Variants of a minibinder against a Salmonella acid phosphatase

The target was the class B acid phosphatase of Salmonella enterica.

Target sequence: MAVGFDIDDTVLFSSPGFWRGKKTYSPDSDDYLKNPAFWEKMNNGWDEFSIPKEVARQLIDMHVRRGDSIYFVTGRSQTKTETVSKTLADNFHIPAANMNPVIFAGGEYESGDFRRRR

Starting binder sequence: MRVRIRIIPKTPGADPELVKDLFRERGILIESSDDEITLEFQFFPSEEDLEAVRDYFQEEIGPETNPGSRRDADGNLFDLEFTPL

Modelled complex:
Amino acid sequence: MAVGFDIDDTVLFSSPGFWRGKKTYSPDSDDYLKNPAFWEKMNNGWDEFSIPKEVARQLIDMHVRRGDSIYFVTGRSQTKTETVSKTLADNFHIPAANMNPVIFAGGEYESGDFRRRR
Amino acid sequence: MRVRIRIIPKTPGADPELVKDLFRERGILIESSDDEITLEFQFFPSEEDLEAVRDYFQEEIGPETNPGSRRDADGNLFDLEFTPL
Repeated sequence: MAVGFDIDDTVLFSSPGFWRGKKTYSPDSDDYLKNPAFWEKMNNGWDEFSIPKEVARQLIDMHVRRGDSIYFVTGRSQTKTETVSKTLADNFHIPAANMNPVIFAGGEYESGDFRRRR
Repeated sequence: MRVRIRIIPKTPGADPELVKDLFRERGILIESSDDEITLEFQFFPSEEDLEAVRDYFQEEIGPETNPGSRRDADGNLFDLEFTPL
């Protein structure tokens, strides 16, 4: 069975990383959300200290114990490299057999993943 | 890794409970005492991580959401000290 989760403000308290992005790239607007440089940082280490939400920890643990395949789908823009998948697997203690790479918005990876699973 | 966060008020009216309440509202399990929170991180936060956490709390806990509180001359309500346990 496959189960999917959103990331930011759903399973992780990641707001400090997003505020850092706003302060760094667009203090007076939300333009940082359209800036590839922000997403390169956010997806490659800036959110490593994000804290798992307790309800999400319990739900993911239940699904892992059932043998389900865990997917994370996010509105974050895709970047060439990402460490978010590792951060999630580590924080939620998801075994490699149950873990899948994060599915980012609008990326080639997102399209390829859907096709490969079929 | 368990990390202790000591909450240091920088101005009159900056109550450490405001910081604890924000974590609770975000669904984060905490252990706490009067001015301390214990959290579990994957690793100990860097100086840049600490700045990001502080900036977030300064934005979320301010005069609009906590009438009577004031920011100090540097714009801070709290300082946060992180100590690995």

All structures and changes in binding described here were predicted by computer, and none was measured in the lab.

The first mutant combined F43Y and D55A. In the starting binder, Phe43 sat in a loop against the target's Glu48, and Asp55, on helix 2, formed a salt bridge with the target's Lys23. When both mutations were introduced, predicted binding was essentially unchanged, so the start remained the running best. Tyr43 reached further, to the target's Thr87 and Asp90, and hydrogen-bonded to the latter. Ala55 gave up the salt bridge and lay against the target's Trp19, while the binder's Phe57 met the target's Phe13. A gain may have offset a loss, or neither mutation may have mattered much.

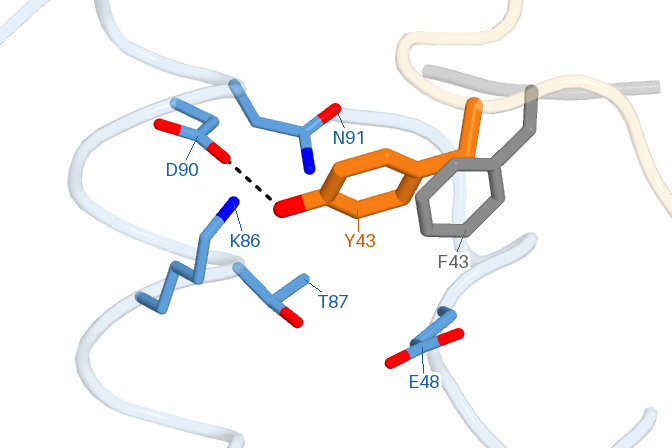
F43Y beside the target's Glu48, Thr87 and Asp90, with the old side chain in gray, the new one in orange and target residues in blue. Only one of the repeated predictions is pictured each time, with dashes for its possible hydrogen bonds; the text counts only contacts that most of the models share.

Next came Y56V, on helix 2, where the binder's Tyr56 rested against the target's Phe13, Ser15, Pro16 and Trp19. The prediction was that binding would weaken if valine took its place. The mutant could not be placed reliably on the target, but a short, branched side chain probably covered too little of this largely nonpolar patch.

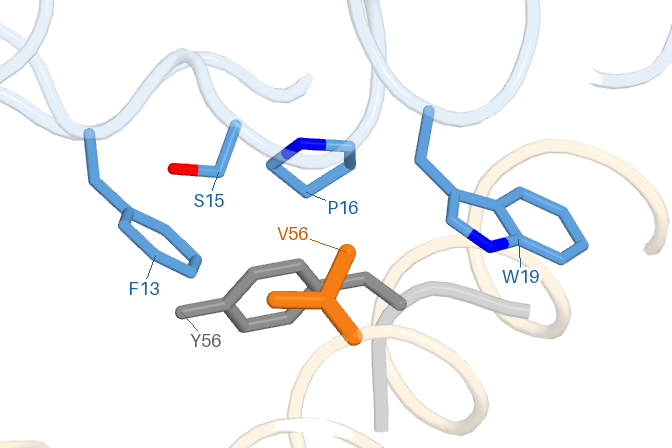
Y56V with the target's Phe13, Ser15, Pro16 and Trp19.

The binder was then modified at the same tyrosine through Y56E, and its predicted affinity fell. Again there was no dependable model of the complex. Burying a carboxylate among aromatic rings and a proline would likely cost it its water without supplying a countercharge.

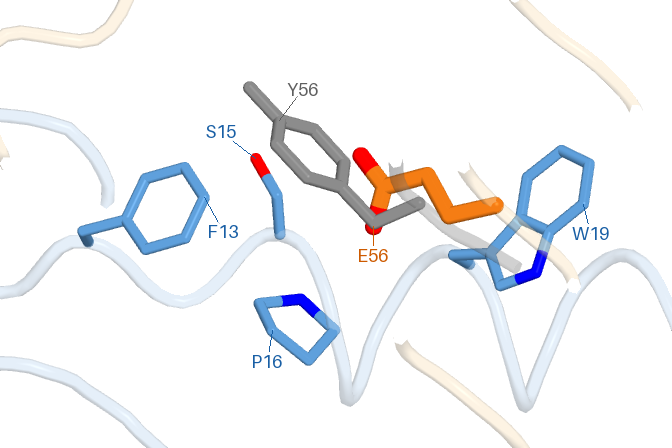
Y56E with the target's Phe13, Ser15, Pro16 and Trp19.

Q42H and E48W came together. The binder's loop residue Gln42 touched the target's Asp90, and its own Glu48, on helix 2, formed a salt bridge with the target's Arg20. For this binder, the pair was predicted to hinder binding. The bound arrangement was uncertain, and although losing the acid beside Arg20 was a plausible cause, neither mutation could be blamed alone.

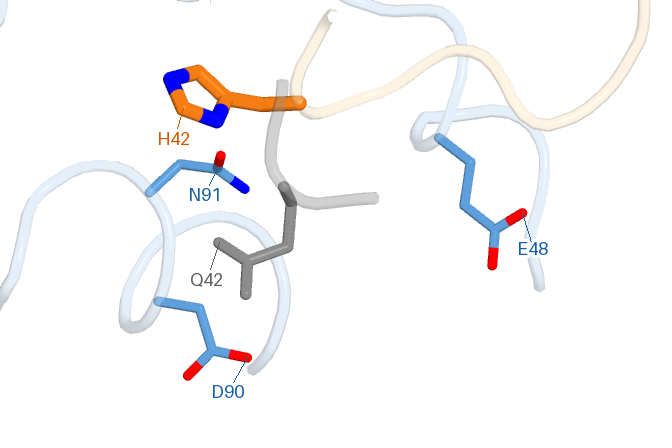
Q42H with the target's Glu48, Asp90 and Asn91.

L39Y changed a leucine on the binder's strand 3 that only grazed the target's Ile51. When it was introduced into the running best, still the starting design, predicted binding weakened. No trustworthy contacts were available to explain this, though the larger ring may have lacked room.

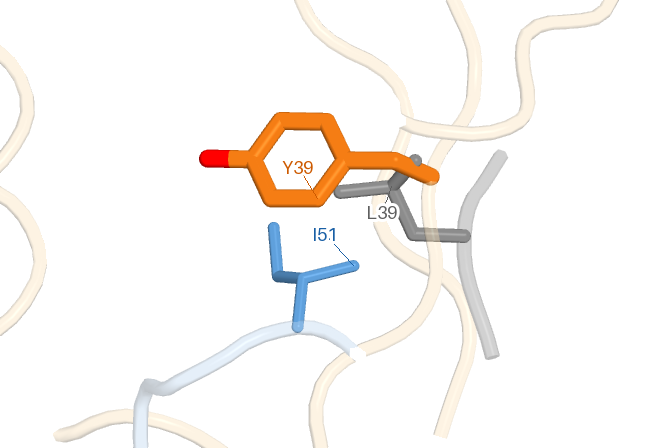
L39Y with the target's Ile51.

With V53W we returned to helix 2, where the binder's Val53 touched the target's Pro16 and Phe49. Binding was predicted to improve if tryptophan stood there, and this mutant became the running best. Trp53 kept the valine's partners and extended to the target's Phe13 and Ile51, so it probably helped by covering more hydrophobic surface. Elsewhere, the binder's Arg26 gained a hydrogen bond to the target's Ser15, and the binder's Glu48 kept its salt bridge to the target's Arg20 but no longer packed against it.

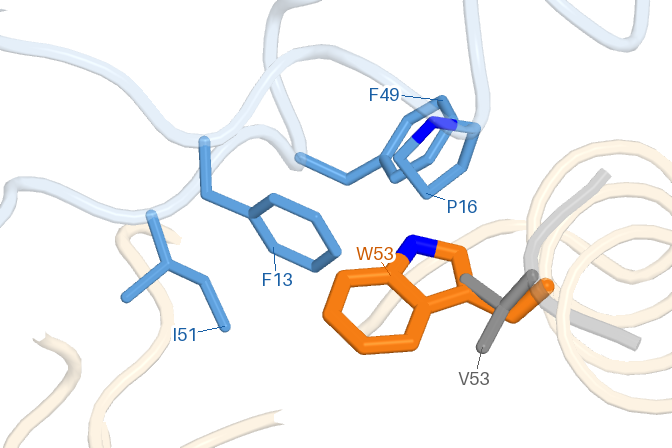
V53W with the target's Phe13, Pro16, Phe49 and Ile51.

Through F43S, the binder lost the loop ring that lay against the target's Glu48, and its computed affinity held steady. The mutation was not kept. Ser43 found no lasting partner, and the binder also lost the Arg26 hydrogen bond to the target's Ser15 and the Leu39 contact with the target's Ile51. Phenylalanine had apparently contributed little here.

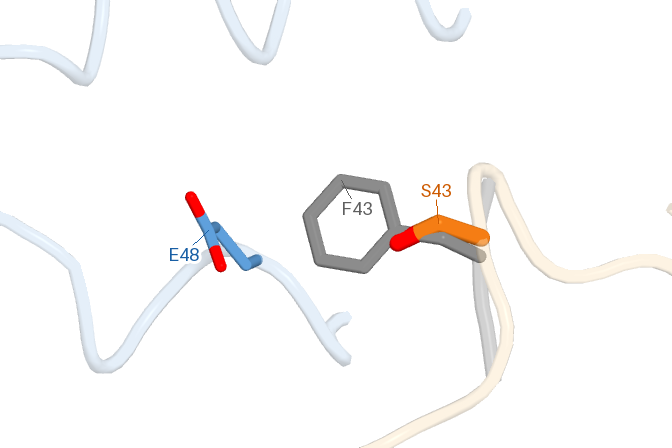
F43S with the target's Glu48.

D55H replaced the binder's aspartate that paired with the target's Lys23. For this binder, the mutation was predicted to hinder binding severely. No reliable complex emerged. The lost salt bridge seemed an incomplete explanation, since alanine had been tolerated here alongside F43Y, and the bulk of histidine may also have mattered.

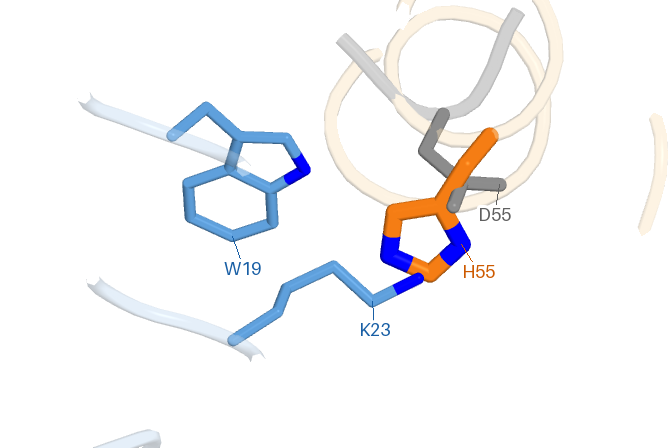
D55H, laid onto the earlier design's pose, with the target's Trp19 and Lys23.

W53T exchanged the binder's tryptophan that spanned the target's Phe13, Pro16, Phe49 and Ile51. When it was introduced into the running best, modelled binding weakened. The mutant's position on the target was unresolved, but a small, partly polar side chain was presumably a poor match for that hydrophobic surface.

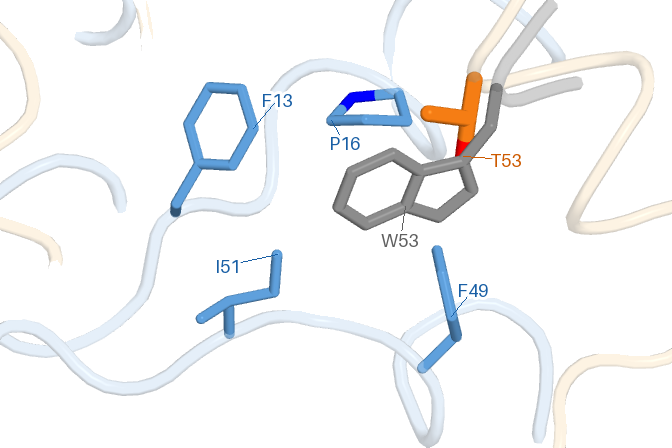
W53T with the target's Phe13, Pro16, Phe49 and Ile51.

The next mutant carried E48K and E59V, both on helix 2. The binder's Glu48 paired with the target's Arg20, and its Glu59 leaned on the target's Trp19. If both were replaced, the prediction went, binding would weaken greatly. There was no credible bound structure to inspect. Lysine may have repelled Arg20, but its effect could not be separated from that of the valine.

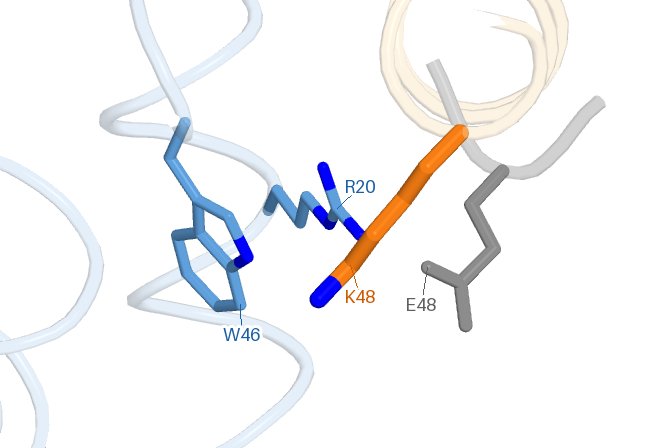
E48K, laid onto the earlier design's pose, with the target's Arg20 and Trp46.

Ala52, also on the binder's helix 2, touched only the target's Arg20 at this stage. The binder was modified through A52T, and its predicted affinity rose, giving a running best with both Thr52 and Trp53. Threonine hydrogen-bonded to Arg20 and also nestled against the target's Pro16, Trp19 and Phe49. Its hydroxyl and methyl groups seemed well suited to a spot where polar and nonpolar surfaces met. Meanwhile, the binder's Asp55 traded the target's Lys23 for Trp19, another sign that this salt bridge was dispensable.

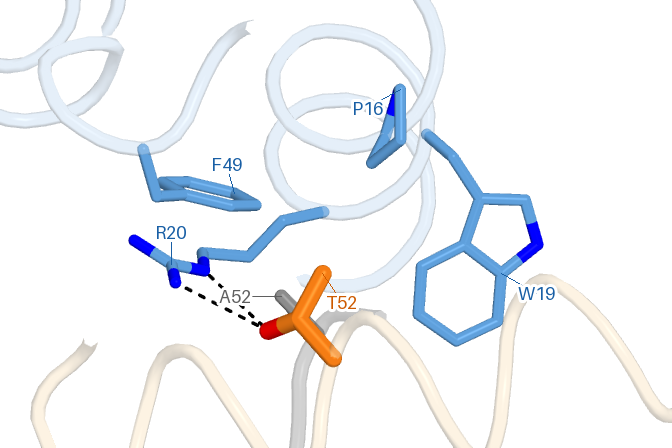
A52T with the target's Pro16, Trp19, Arg20 and Phe49.

F44R altered a binder loop residue that had no consistent contact with the target. For this binder, the mutation was computed to be neutral, and it was not carried forward. Despite small shifts elsewhere in the interface, Arg44 found no regular partner either, which probably explained why such different chemistry was tolerated.

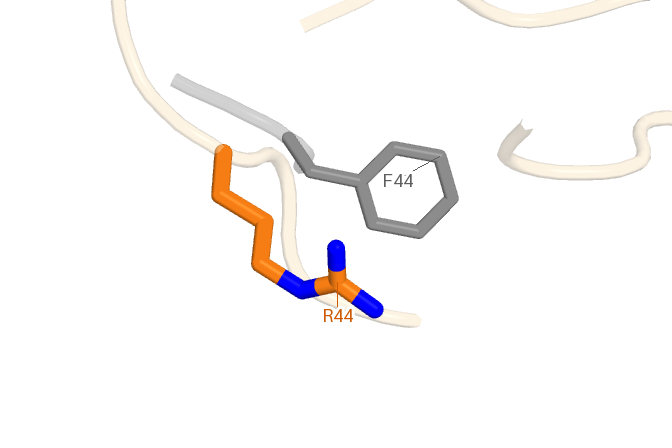
F44R, with no target residue close enough to be drawn.

Y56L revisited the binder's tyrosine on the target's Phe13, Ser15, Pro16 and Trp19. When leucine was introduced there, predicted binding weakened. Leu56 touched the same residues, but Trp19 lost its contact with the binder's Thr52 and its hydrogen bond with the binder's Glu59. Together with the valine and glutamate mutants, this suggested that the patch favored a broad aromatic ring, and that being hydrophobic was not enough.

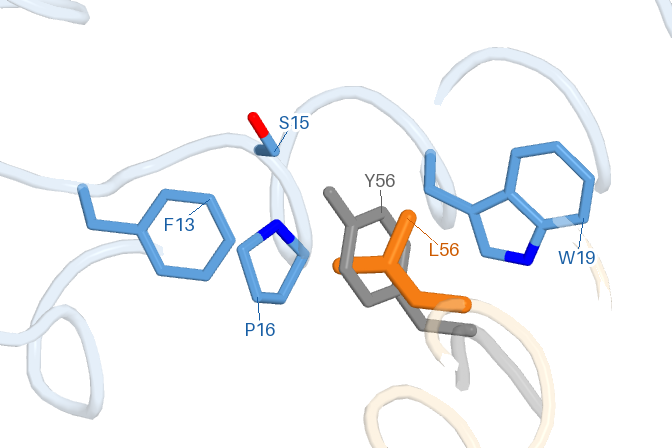
Y56L with the target's Phe13, Ser15, Pro16 and Trp19.

T52F and Y56V then changed that tyrosine along with the binder's threonine, which touched the target's Pro16, Trp19 and Phe49 and hydrogen-bonded to its Arg20. Binding was expected to weaken sharply if both went in. Phe52 lay against the target's Arg20 and Lys23, without the hydrogen bond or the nonpolar partners, and Val56 fell short of the target's Phe13. One side chain may have been too large and the other too small. The salt bridge from the binder's Asp55 to Lys23 returned, but did not make up the difference.

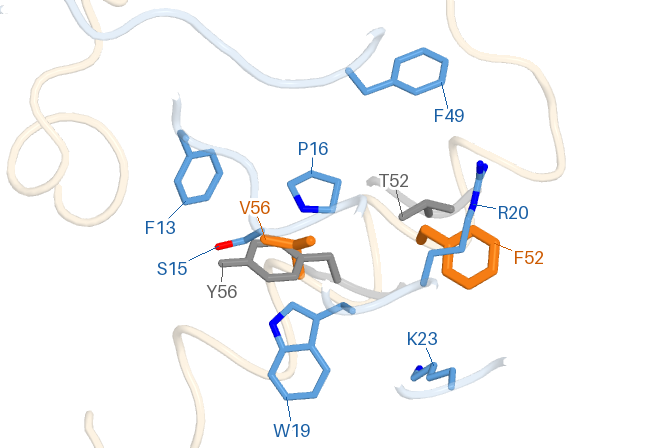
T52F and Y56V with the target's Phe13, Pro16, Trp19, Arg20, Lys23 and Phe49.

Another mutant joined F43Y with W53V. The binder's Phe43 now only brushed the target's Glu48, while its Trp53 covered the target's Phe13, Pro16, Phe49 and Ile51. With the binder modified at both positions, its predicted affinity rose greatly, and it became the running best. Tyr43 lay against the target's Glu48, Thr87 and Asp90 and hydrogen-bonded to Asp90, while Val53 kept only Pro16 and Phe49. The binder's Gln42 and Pro45 gained contacts with the target's Asp90 and Phe49, respectively, and the binder's Glu48 gained a backbone hydrogen bond with the target's Arg20.

Neither mutation could claim the credit alone. Earlier, F43Y had made no net difference alongside D55A, and tryptophan had outdone valine. Perhaps, with Thr52 present, the smaller residue at 53 let the binder settle so that the tyrosine's loop engaged more fully.

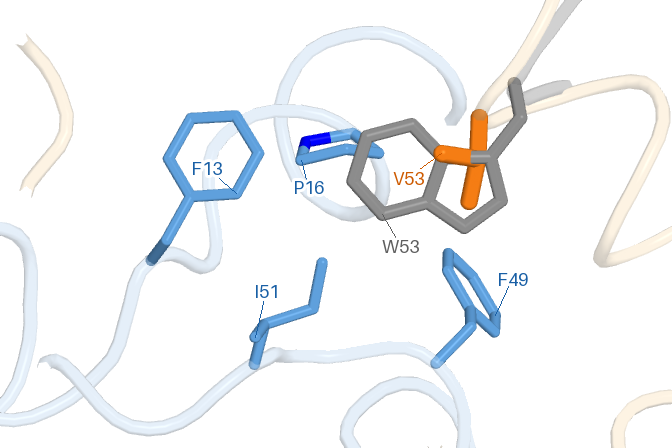
W53V with the target's Phe13, Pro16, Phe49 and Ile51.

Y43P replaced that loop tyrosine, which faced the target's Glu48, Thr87 and Asp90. For this binder, proline was predicted to hinder binding, and it was not kept. Pro43 retained only the target's Glu48, and the binder's Leu29 and Leu39 lost their contacts, although its Glu40 gained a salt bridge with the target's Arg57. This supported a role for tyrosine's reach and hydroxyl, though proline may also have distorted the loop.

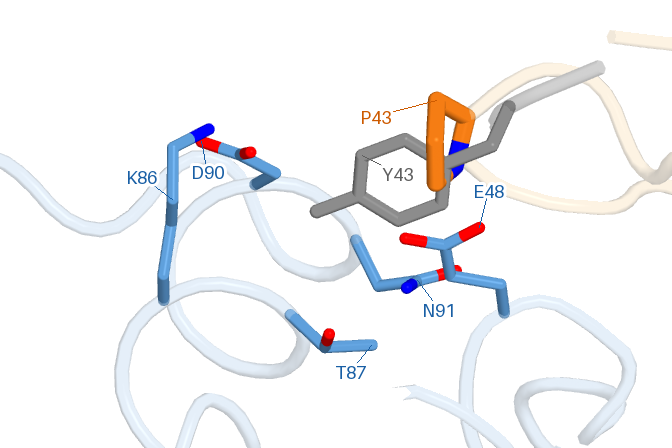
Y43P with the target's Glu48, Thr87 and Asp90.

The best design overall was therefore the one made with F43Y and W53V, and it was predicted to bind far better than the start. Because position 53 had returned to valine, it differed from the start only by F43Y and A52T.

Final binder sequence: MRVRIRIIPKTPGADPELVKDLFRERGILIESSDDEITLEFQYFPSEEDLETVRDYFQEEIGPETNPGSRRDADGNLFDLEFTPL

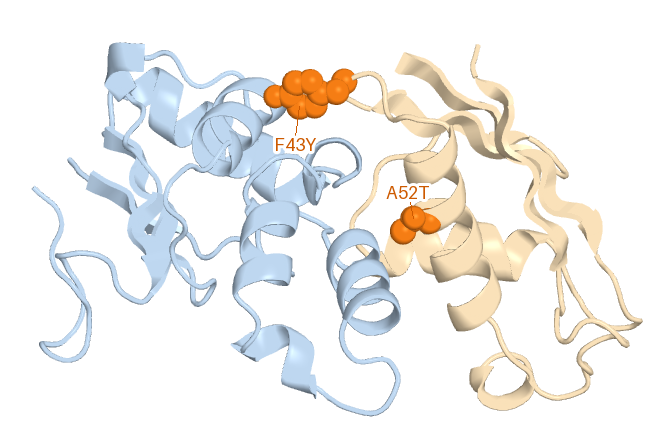
The whole final complex, with the target in pale blue, the binder in pale orange and the side chains changed by F43Y and A52T as orange spheres.

So what did this target want from a binder? On helix 2, the predictions favored tyrosine at 56, over the target's Phe13, Pro16 and Trp19, and a compact threonine at 52, hydrogen-bonded to the target's Arg20. They favored a hydrophobic residue at 53, with the better size apparently depending on its neighbors, and, alongside Thr52 and Val53, a tyrosine at 43 that reached the target's Asp90. The best binder also kept its acidic Glu48 and Asp49 near the target's Arg20, its Ile28 and Phe41 on the target's Ile51, and backbone hydrogen bonds from its Arg26 and Gly27 to the target's Lys53 and Glu54, though none of these was tested alone.

Binder position 44 tolerated a very different side chain, and the salt bridge to the target's Lys23 appeared optional. The predictions argued against smaller or acidic replacements at 56, threonine at 53, histidine at 55, tyrosine at 39 and proline at 43. On the evidence of double mutants only, they also discouraged a bulky ring at 52 and giving up the binder's acid at 48.